How does a small protein hold on to a surface that offers oily side chains, exposed backbone and scattered charges all at once? Nonpolar groups need covering, while any polar group stripped of water needs a new partner. That is the problem posed by this site on a UspA domain-containing protein from Terriglobia.

The target's sequence is: MESRGELRIDPGQLGTDAFTGEIELVIPYTDLPLTRKLLQRAQALTAGLQVRIKLLAVHSVPYPSDFRCPAATHSFLVEQLMKLADGCSLPVDPQVVLARSREEGFRYALKSESTVLLGTRRHLWRTGEERLARSLVSEGHKVALLHLD

The starting design, a 79-residue minibinder, is: MSEEEELKEIAELLIEALKKKPKYSIYRLLYNLFAKFAGGEVRATPSKNPDEVRFYFEDEDDEIEFIFKKEELRKALKQ

Computed backbone of the complex, before any changes:
Amino acid sequence: MESRGELRIDPGQLGTDAFTGEIELVIPYTDLPLTRKLLQRAQALTAGLQVRIKLLAVHSVPYPSDFRCPAATHSFLVEQLMKLADGCSLPVDPQVVLARSREEGFRYALKSESTVLLGTRRHLWRTGEERLARSLVSEGHKVALLHLD
Amino acid sequence: MSEEEELKEIAELLIEALKKKPKYSIYRLLYNLFAKFAGGEVRATPSKNPDEVRFYFEDEDDEIEFIFKKEELRKALKQ
């Protein structure tokens, strides 16, 4: 049983002015099904905006392995990101980052004030993506977390 | 000031920022969500982290939450 002290908000009347300028939305890759669904939802959320997607796969390579040792993994991830980009109507810039840790990879790949859209399935993996969301918020990024069925 | 009063204050700051054509991309996404999905419920809850606030929206099949640091919201409205 959860009690969260929720406050319902009526935003009132908002302006209808057109957005000017392009925004970059960062979407971390997890797997093809979840990321494909997240990209589909991103298209709906951003209707009427000028949006470019940075599709980011971060792969950890623990010491002592050389970053070039996992060449097959790098090529596999590039292929997965290209599949996702081809299926998306928004412009997508795929990027694969190899780092010694996931946090270091995100720190390398993200600007100081990135806008990040995370996706998770409601039933099992909330600790992983929720932890990433909190970590990114603590570093100054703006985070939306989408809970997919 | 109680947690409920602070949450109201922060929600009001967000709504005012949205009305002023916000520059930051996450606020433009929020603006688009409010404008496009009118009739959806917007819920705000305190986080267990006292520095954060969360806003929830429900789409047909999905739930979307936005996570902000309270000081970032206050700063955005004053600039």

All structures and effects on binding described here are computer predictions, with no laboratory measurement behind them. Each variant mutates the best design so far and is ranked against it.

What happens with Leu18Phe, in the binder's first helix, together with Asp62Glu, in a loop? The variant ranks worse. Leu18 only grazes the target's Leu14, whereas Asp62 forms a salt bridge with the target's Arg41 and lies against its Leu146 and Leu148. Both replacements are larger, but the variant has no reliably predicted pose, so we cannot tell which is responsible.

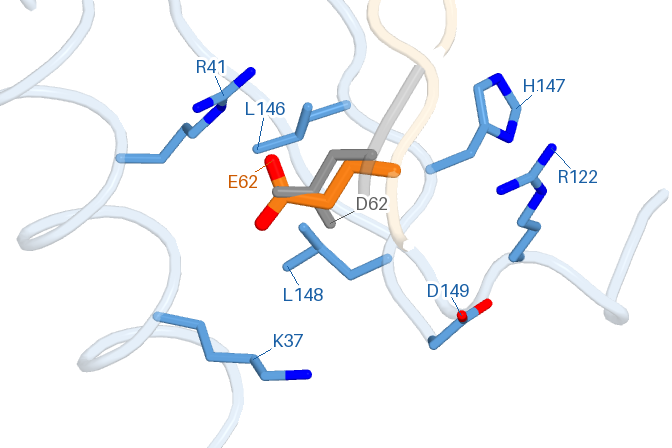
Asp62Glu near the target's Arg41, Leu146 and Leu148, with the old side chain gray, the new one orange and target residues blue. The close-ups each come from a single predicted structure, whose polar contacts are dashed; the text goes by what most predictions agree on, which may be fewer bonds.

What about Tyr24His, in the loop before the binder's second helix? It ranks better and is carried forward. The tyrosine hardly reaches the target's Glu113, while the histidine rests against the target's Lys142. The binder's Lys21 and Ile64 also gain packing. The smaller ring may simply settle more easily into this polar patch.

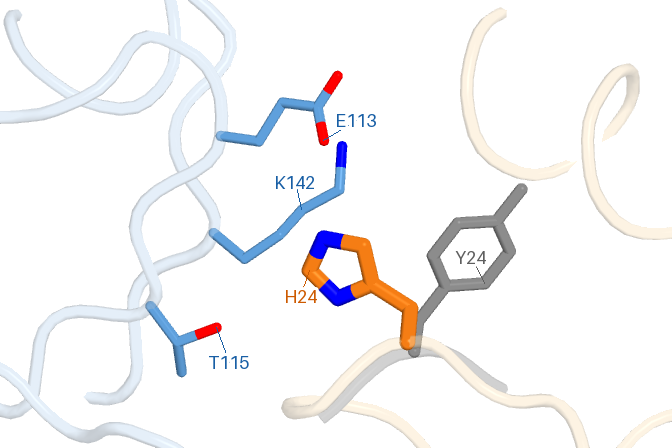
Tyr24His with the target's Glu113, Thr115 and Lys142.

How do Glu63Asp and Ile64Gln fare, side by side in the binder's third strand? The pair ranks far worse. Beforehand, Glu63 pairs its backbone with the target's His147, and Ile64 covers the target's Leu45 and Ala144. Afterward no trustworthy pose emerges. Putting an amide on a nonpolar patch could be costly, though this variant alone cannot separate the mutations.

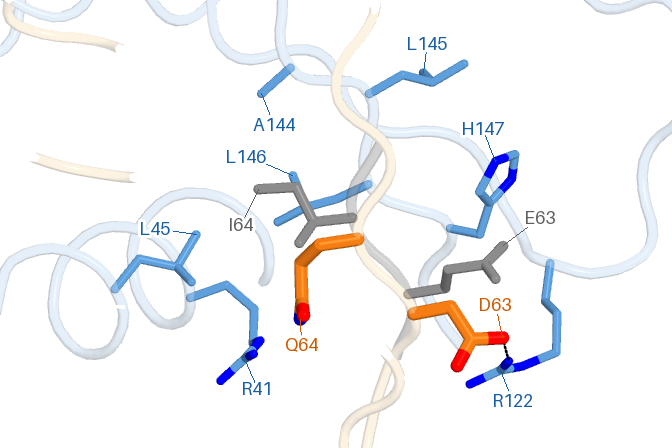
Glu63Asp and Ile64Gln near the target's Leu45, Ala144 and His147.

What does Lys23Pro do in the loop before the second helix? The ranking is about the same, so lysine stays. Neither residue keeps a steady hold on the target. Proline restricts the backbone and removes a charge, but neither change appears to matter much here.

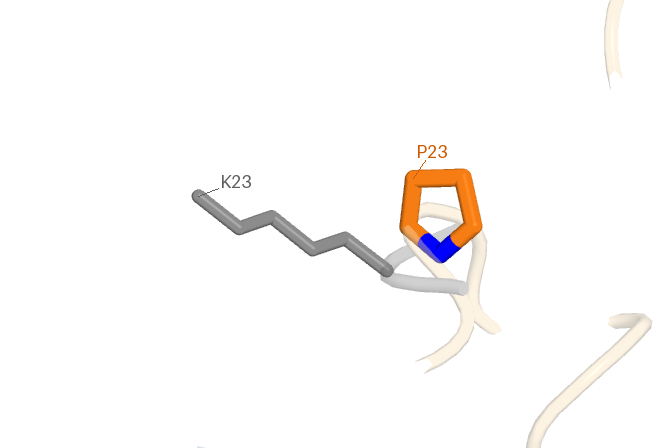
Lys23Pro, with no target residue close enough to be drawn.

Suppose we combine Arg28Ile, in the second helix, with Glu52Gln, in the second strand? This variant ranks better, and both mutations are kept. Arg28 lies on the target's Phe19 and Ile23 and hydrogen-bonds to its Thr20 backbone. Isoleucine gives up that bond but adds the target's Gly21 to a largely nonpolar set of neighbors.

Glu52 scarcely meets the target's Arg134, whereas glutamine hydrogen-bonds to that residue's backbone and to the target's Ser138, and leans on its Val137. An amide can donate hydrogen bonds, which a carboxylate cannot. Both changes make chemical sense, and neither can claim the gain alone.

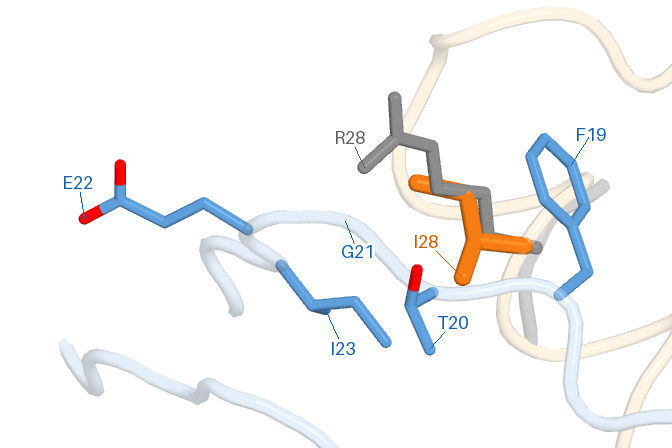
Arg28Ile with the target's Phe19, Thr20, Gly21 and Ile23.

Where does Ala11His, in the first helix, leave us? It ranks far worse. Alanine sits against the target's Ile9, but histidine meets the target's Leu7 instead, and the binder's Phe34 loses the target's Pro11. The likely reading is that a bulky polar ring cannot fit where a methyl group does.

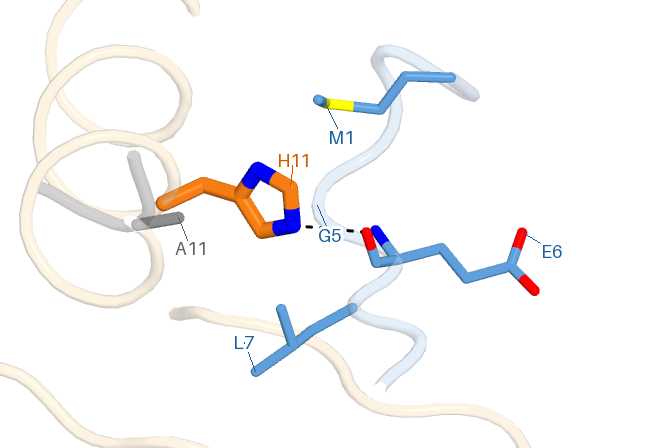
Ala11His near the target's Gly5, Glu6 and Leu7, with the old binder laid onto the new pose.

And Lys19Tyr in the first helix, with Leu29Ile in the second? Together they rank worse. Both original residues only brush the target. Tyrosine now hydrogen-bonds to the backbone of the target's Pro11 and touches its Leu14, while isoleucine reaches its Thr46. Elsewhere, however, the binder's Lys21 and Asn32 both let go of the target's Phe19. New contacts at the mutated positions need not add up to a better interface.

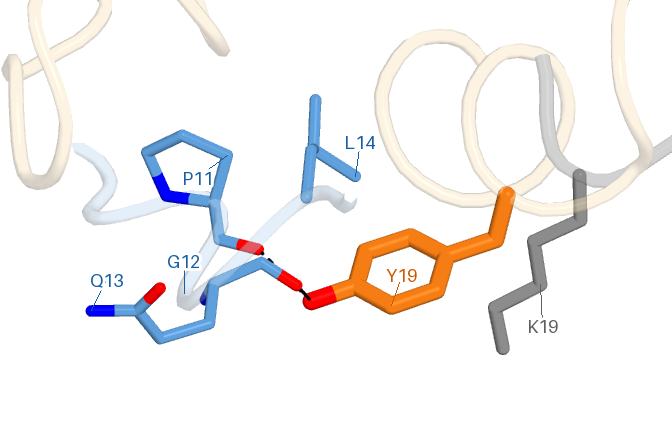
Lys19Tyr with the target's Pro11, Gly12, Gln13 and Leu14.

How does the binder's first helix respond to Leu7Val? The variant ranks worse. The binder's leucine packs against the target's own Leu7, while the shorter valine touches the target's Gly5 instead. Trading a nonpolar side chain for glycine as a partner probably buries less oily surface, and valine is also less at home in a helix.

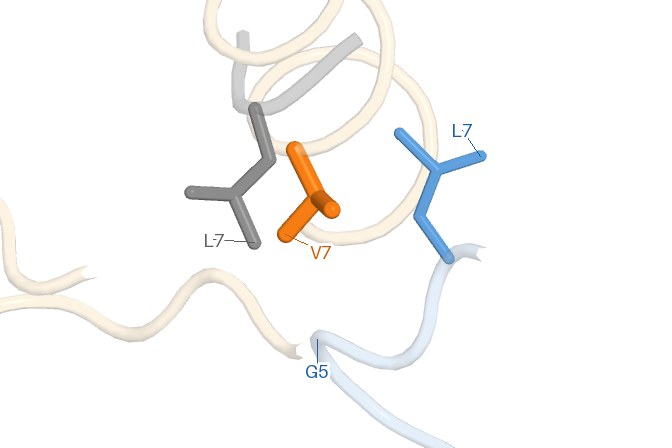
Leu7Val with the target's Gly5 and Leu7.

What comes of Glu41Gln in the binder's first strand? The rank is essentially unchanged, and the mutation is left behind. Glutamate forms a salt bridge with the target's Arg8, and glutamine makes no lasting contact. The bridge evidently contributes little, perhaps because water competes well for both charges.

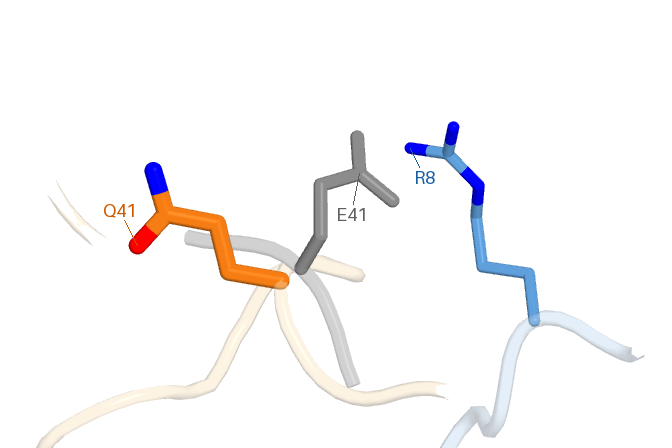
Glu41Gln with the target's Arg8.

What does Glu63Asp do by itself? It ranks about level and is not adopted. Aspartate keeps both the backbone pairing with the target's His147 and the salt bridge that glutamate here makes with the target's Arg122. This points to Ile64Gln as the likelier culprit in the earlier pair, although the surrounding design has since changed.

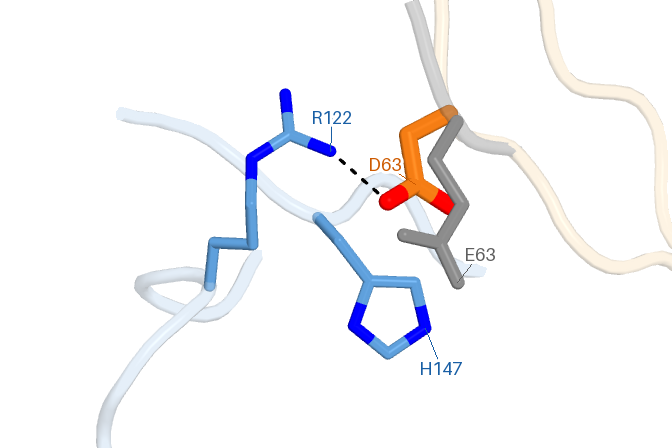
Glu63Asp with the target's Arg122 and His147.

What is the effect of Phe66Ile, further along the third strand? It ranks better and joins the best design so far. Both side chains contact the target's Ala144, so the local contacts do not explain the gain. Isoleucine's branched shape favors strands, which may help. Elsewhere, the binder's Ile15 gains the target's Leu14, and its Lys21 bridges to the target's Asp17.

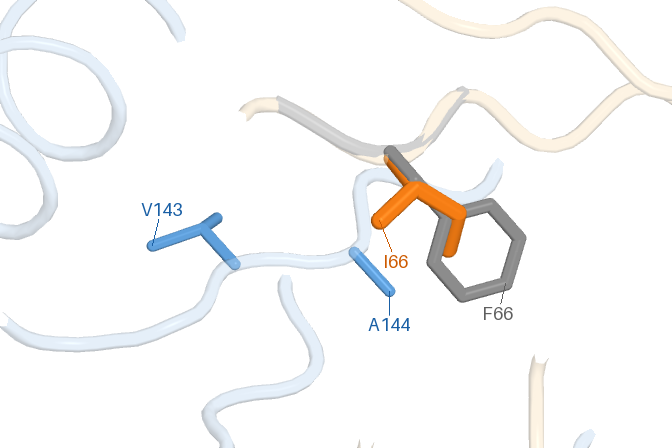
Phe66Ile with the target's Val143 and Ala144.

How about Asn32His in the second helix, paired with Glu63Lys? The two rank about the same as the best design so far, which stands. Asn32 hydrogen-bonds to the backbone of the target's Phe19 and touches its Leu49. Histidine bonds to the target's Leu45 backbone instead, keeping Leu49 and adding Thr46. Lysine preserves the backbone pairing with the target's His147 despite the reversed charge.

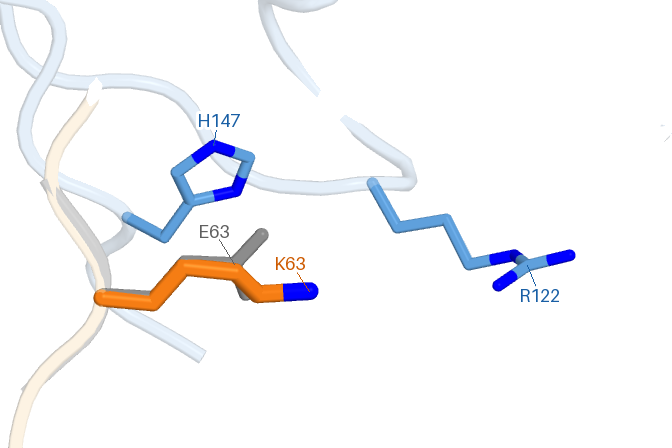
Glu63Lys with the target's Arg122 and His147.

What if Leu7Arg in the first helix accompanies Leu29Ile in the second? The result ranks far worse. The binder's Leu7, by now only lightly touching the target's residues 5 to 7, gives way to an arginine that hydrogen-bonds to the target's Gly5 backbone. Ile29 settles against the target's Ile23, while the binder's Ile28, Asn32 and Lys36 lose contacts. Losing leucine at position 7 has hurt before, but Leu29Ile has also appeared in a poorer variant, so the blame remains unassigned.

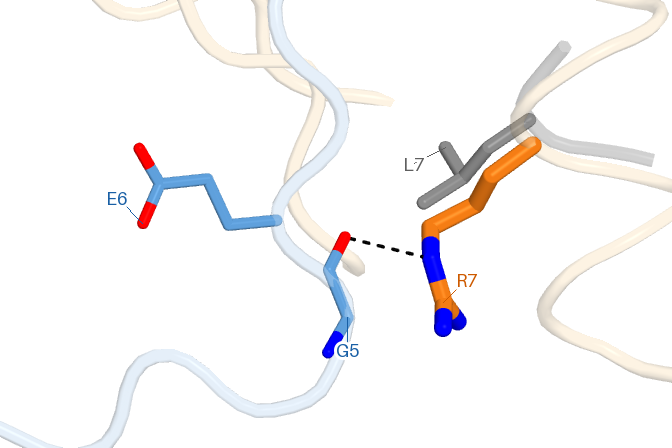
Leu7Arg with the target's Gly5 and Glu6.

Taken alone, what does Glu63Lys do? The ranking barely moves, and glutamate remains. Either residue lies against the target's His147 and pairs with its backbone. Since glutamate, aspartate and lysine all serve, this position seems to work mainly through its main chain.

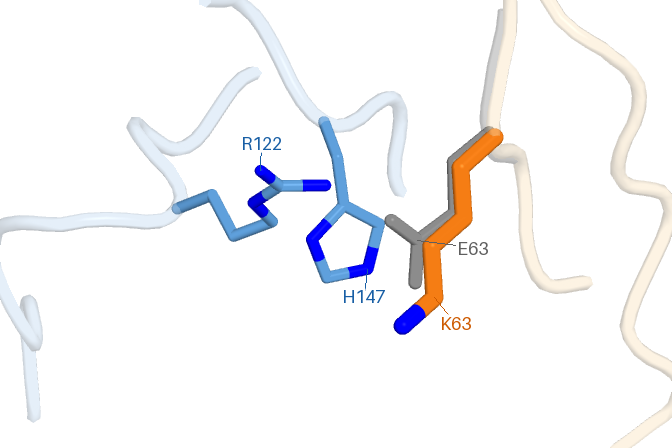
Glu63Lys on its own, with the target's Arg122 and His147.

What happens when Asn32His is joined by Glu65Asp in the third strand? This variant ranks about even and is set aside. His32 again bonds to the target's Leu45 backbone. Asp65 loses glutamate's packing against the target's Leu145, but keeps the backbone pairing with it and the hydrogen bond to the target's His147. Those retained bonds may be what counts.

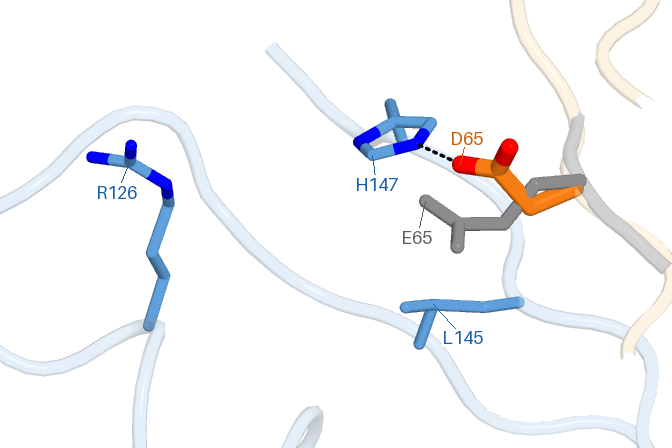
Glu65Asp with the target's Arg126, Leu145 and His147.

And Asn32His with no partner? It ranks no better and no worse, so asparagine stays. Once more the hydrogen bond moves from the target's Phe19 backbone to its Leu45 backbone, and the binder's Lys36 loses its bond to the target's Ala44. It looks like an even exchange between two polar side chains.

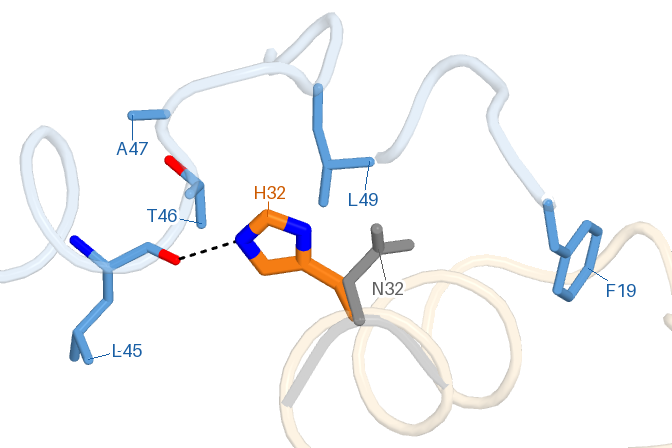
Asn32His with the target's Phe19, Leu45, Thr46 and Leu49.

How does Ile26Met, in the second helix, fare alongside Glu65Asp? The rank holds roughly steady, and neither is kept. Methionine retains isoleucine's contacts with the target's Thr115 and Lys142 and extends to its Val143. Asp65 again keeps its hydrogen bonds while giving up some packing. The extra reach brings no evident benefit in this combination.

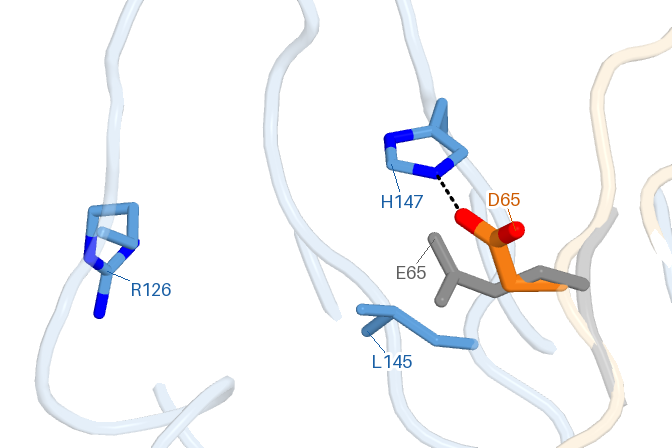
Glu65Asp with the target's Arg126, Leu145 and His147.

What follows from Ile15Glu in the first helix? It ranks far worse. Isoleucine spans the target's Ile9, Gln13 and Leu14, but glutamate retains only Ile9, and the binder's Leu18 loses the target's Leu14 too. A carboxylate is expensive to pull out of water, and this mostly oily patch probably offers nothing in return.

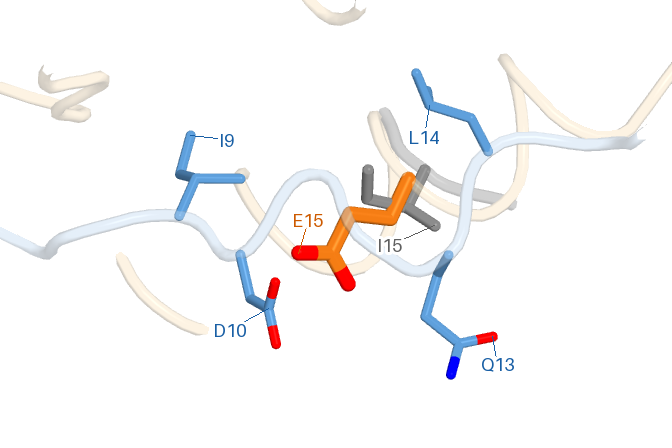
Ile15Glu with the target's Ile9, Asp10, Gln13 and Leu14.

What does Asn32Met do in the second helix? This variant ranks far worse. Methionine lies against the target's Leu45 and Thr46, but the hydrogen bond to its Phe19 backbone and the contact with its Leu49 disappear, and the binder shifts on the target. Asparagine and histidine can each donate a hydrogen bond to the target's backbone, and methionine cannot, which may explain the difference.

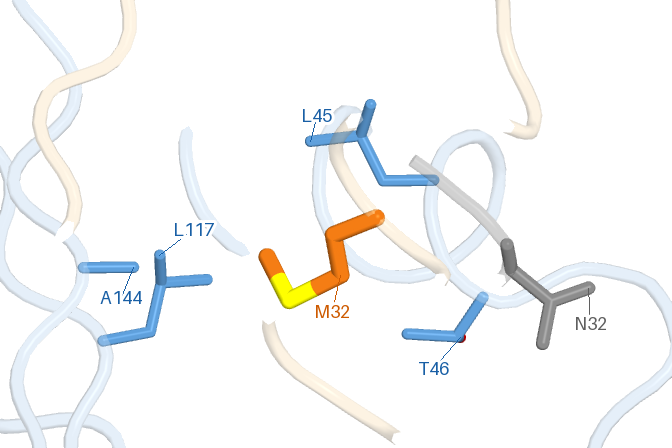
Asn32Met near the target's Leu45, Thr46, Leu117 and Ala144, with the old binder laid onto the new pose.

The best design overall therefore carries Tyr24His, Arg28Ile, Glu52Gln and Phe66Ile. It ranks far better than the start, with a confidently predicted interface.

Its sequence is: MSEEEELKEIAELLIEALKKKPKHSIYILLYNLFAKFAGGEVRATPSKNPDQVRFYFEDEDDEIEIIFKKEELRKALKQ

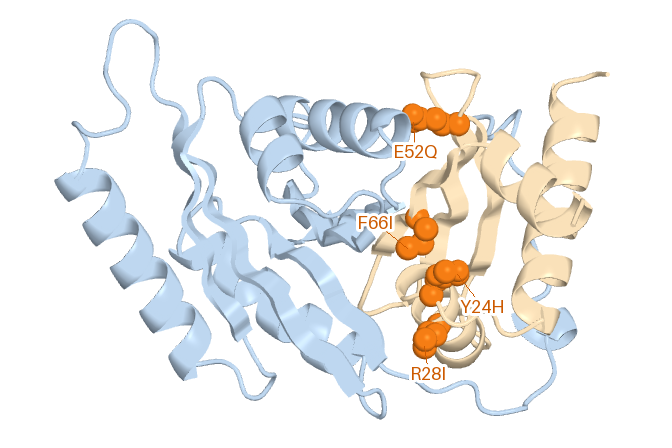
The whole final complex, with the target pale blue, the binder pale orange and side chains that differ from the start as orange spheres.

So what does this target want from a binder? The predictions favor backbone pairing on two fronts: binder residues 42 and 44 with the target's Ile9 and Leu7, and binder residues 63, 65 and 67 with its His147, Leu145 and Val143. Around these they favor well-fitted nonpolar side chains. On the binder, that means leucine at 7, a small alanine at 11 and isoleucine at 15, facing the target's Leu7, Ile9 and Leu14, along with isoleucine at 66 and probably 64 against its Ala144.

Among the binder's polar positions, they favor a hydrogen-bond donor such as asparagine or histidine at 32, and histidine over tyrosine at 24. Isoleucine at 28, over the target's Phe19 and Ile23, and glutamine at 52, beside its Arg134 and Ser138, are favored as a pair. Charge at binder positions 41 and 63 seems to matter little. The changes to avoid, by these predictions, are shortening the leucine at 7, adding bulk at 11, putting charge at 15 or probably an amide at 64, and replacing the donor at 32 with a nonpolar chain.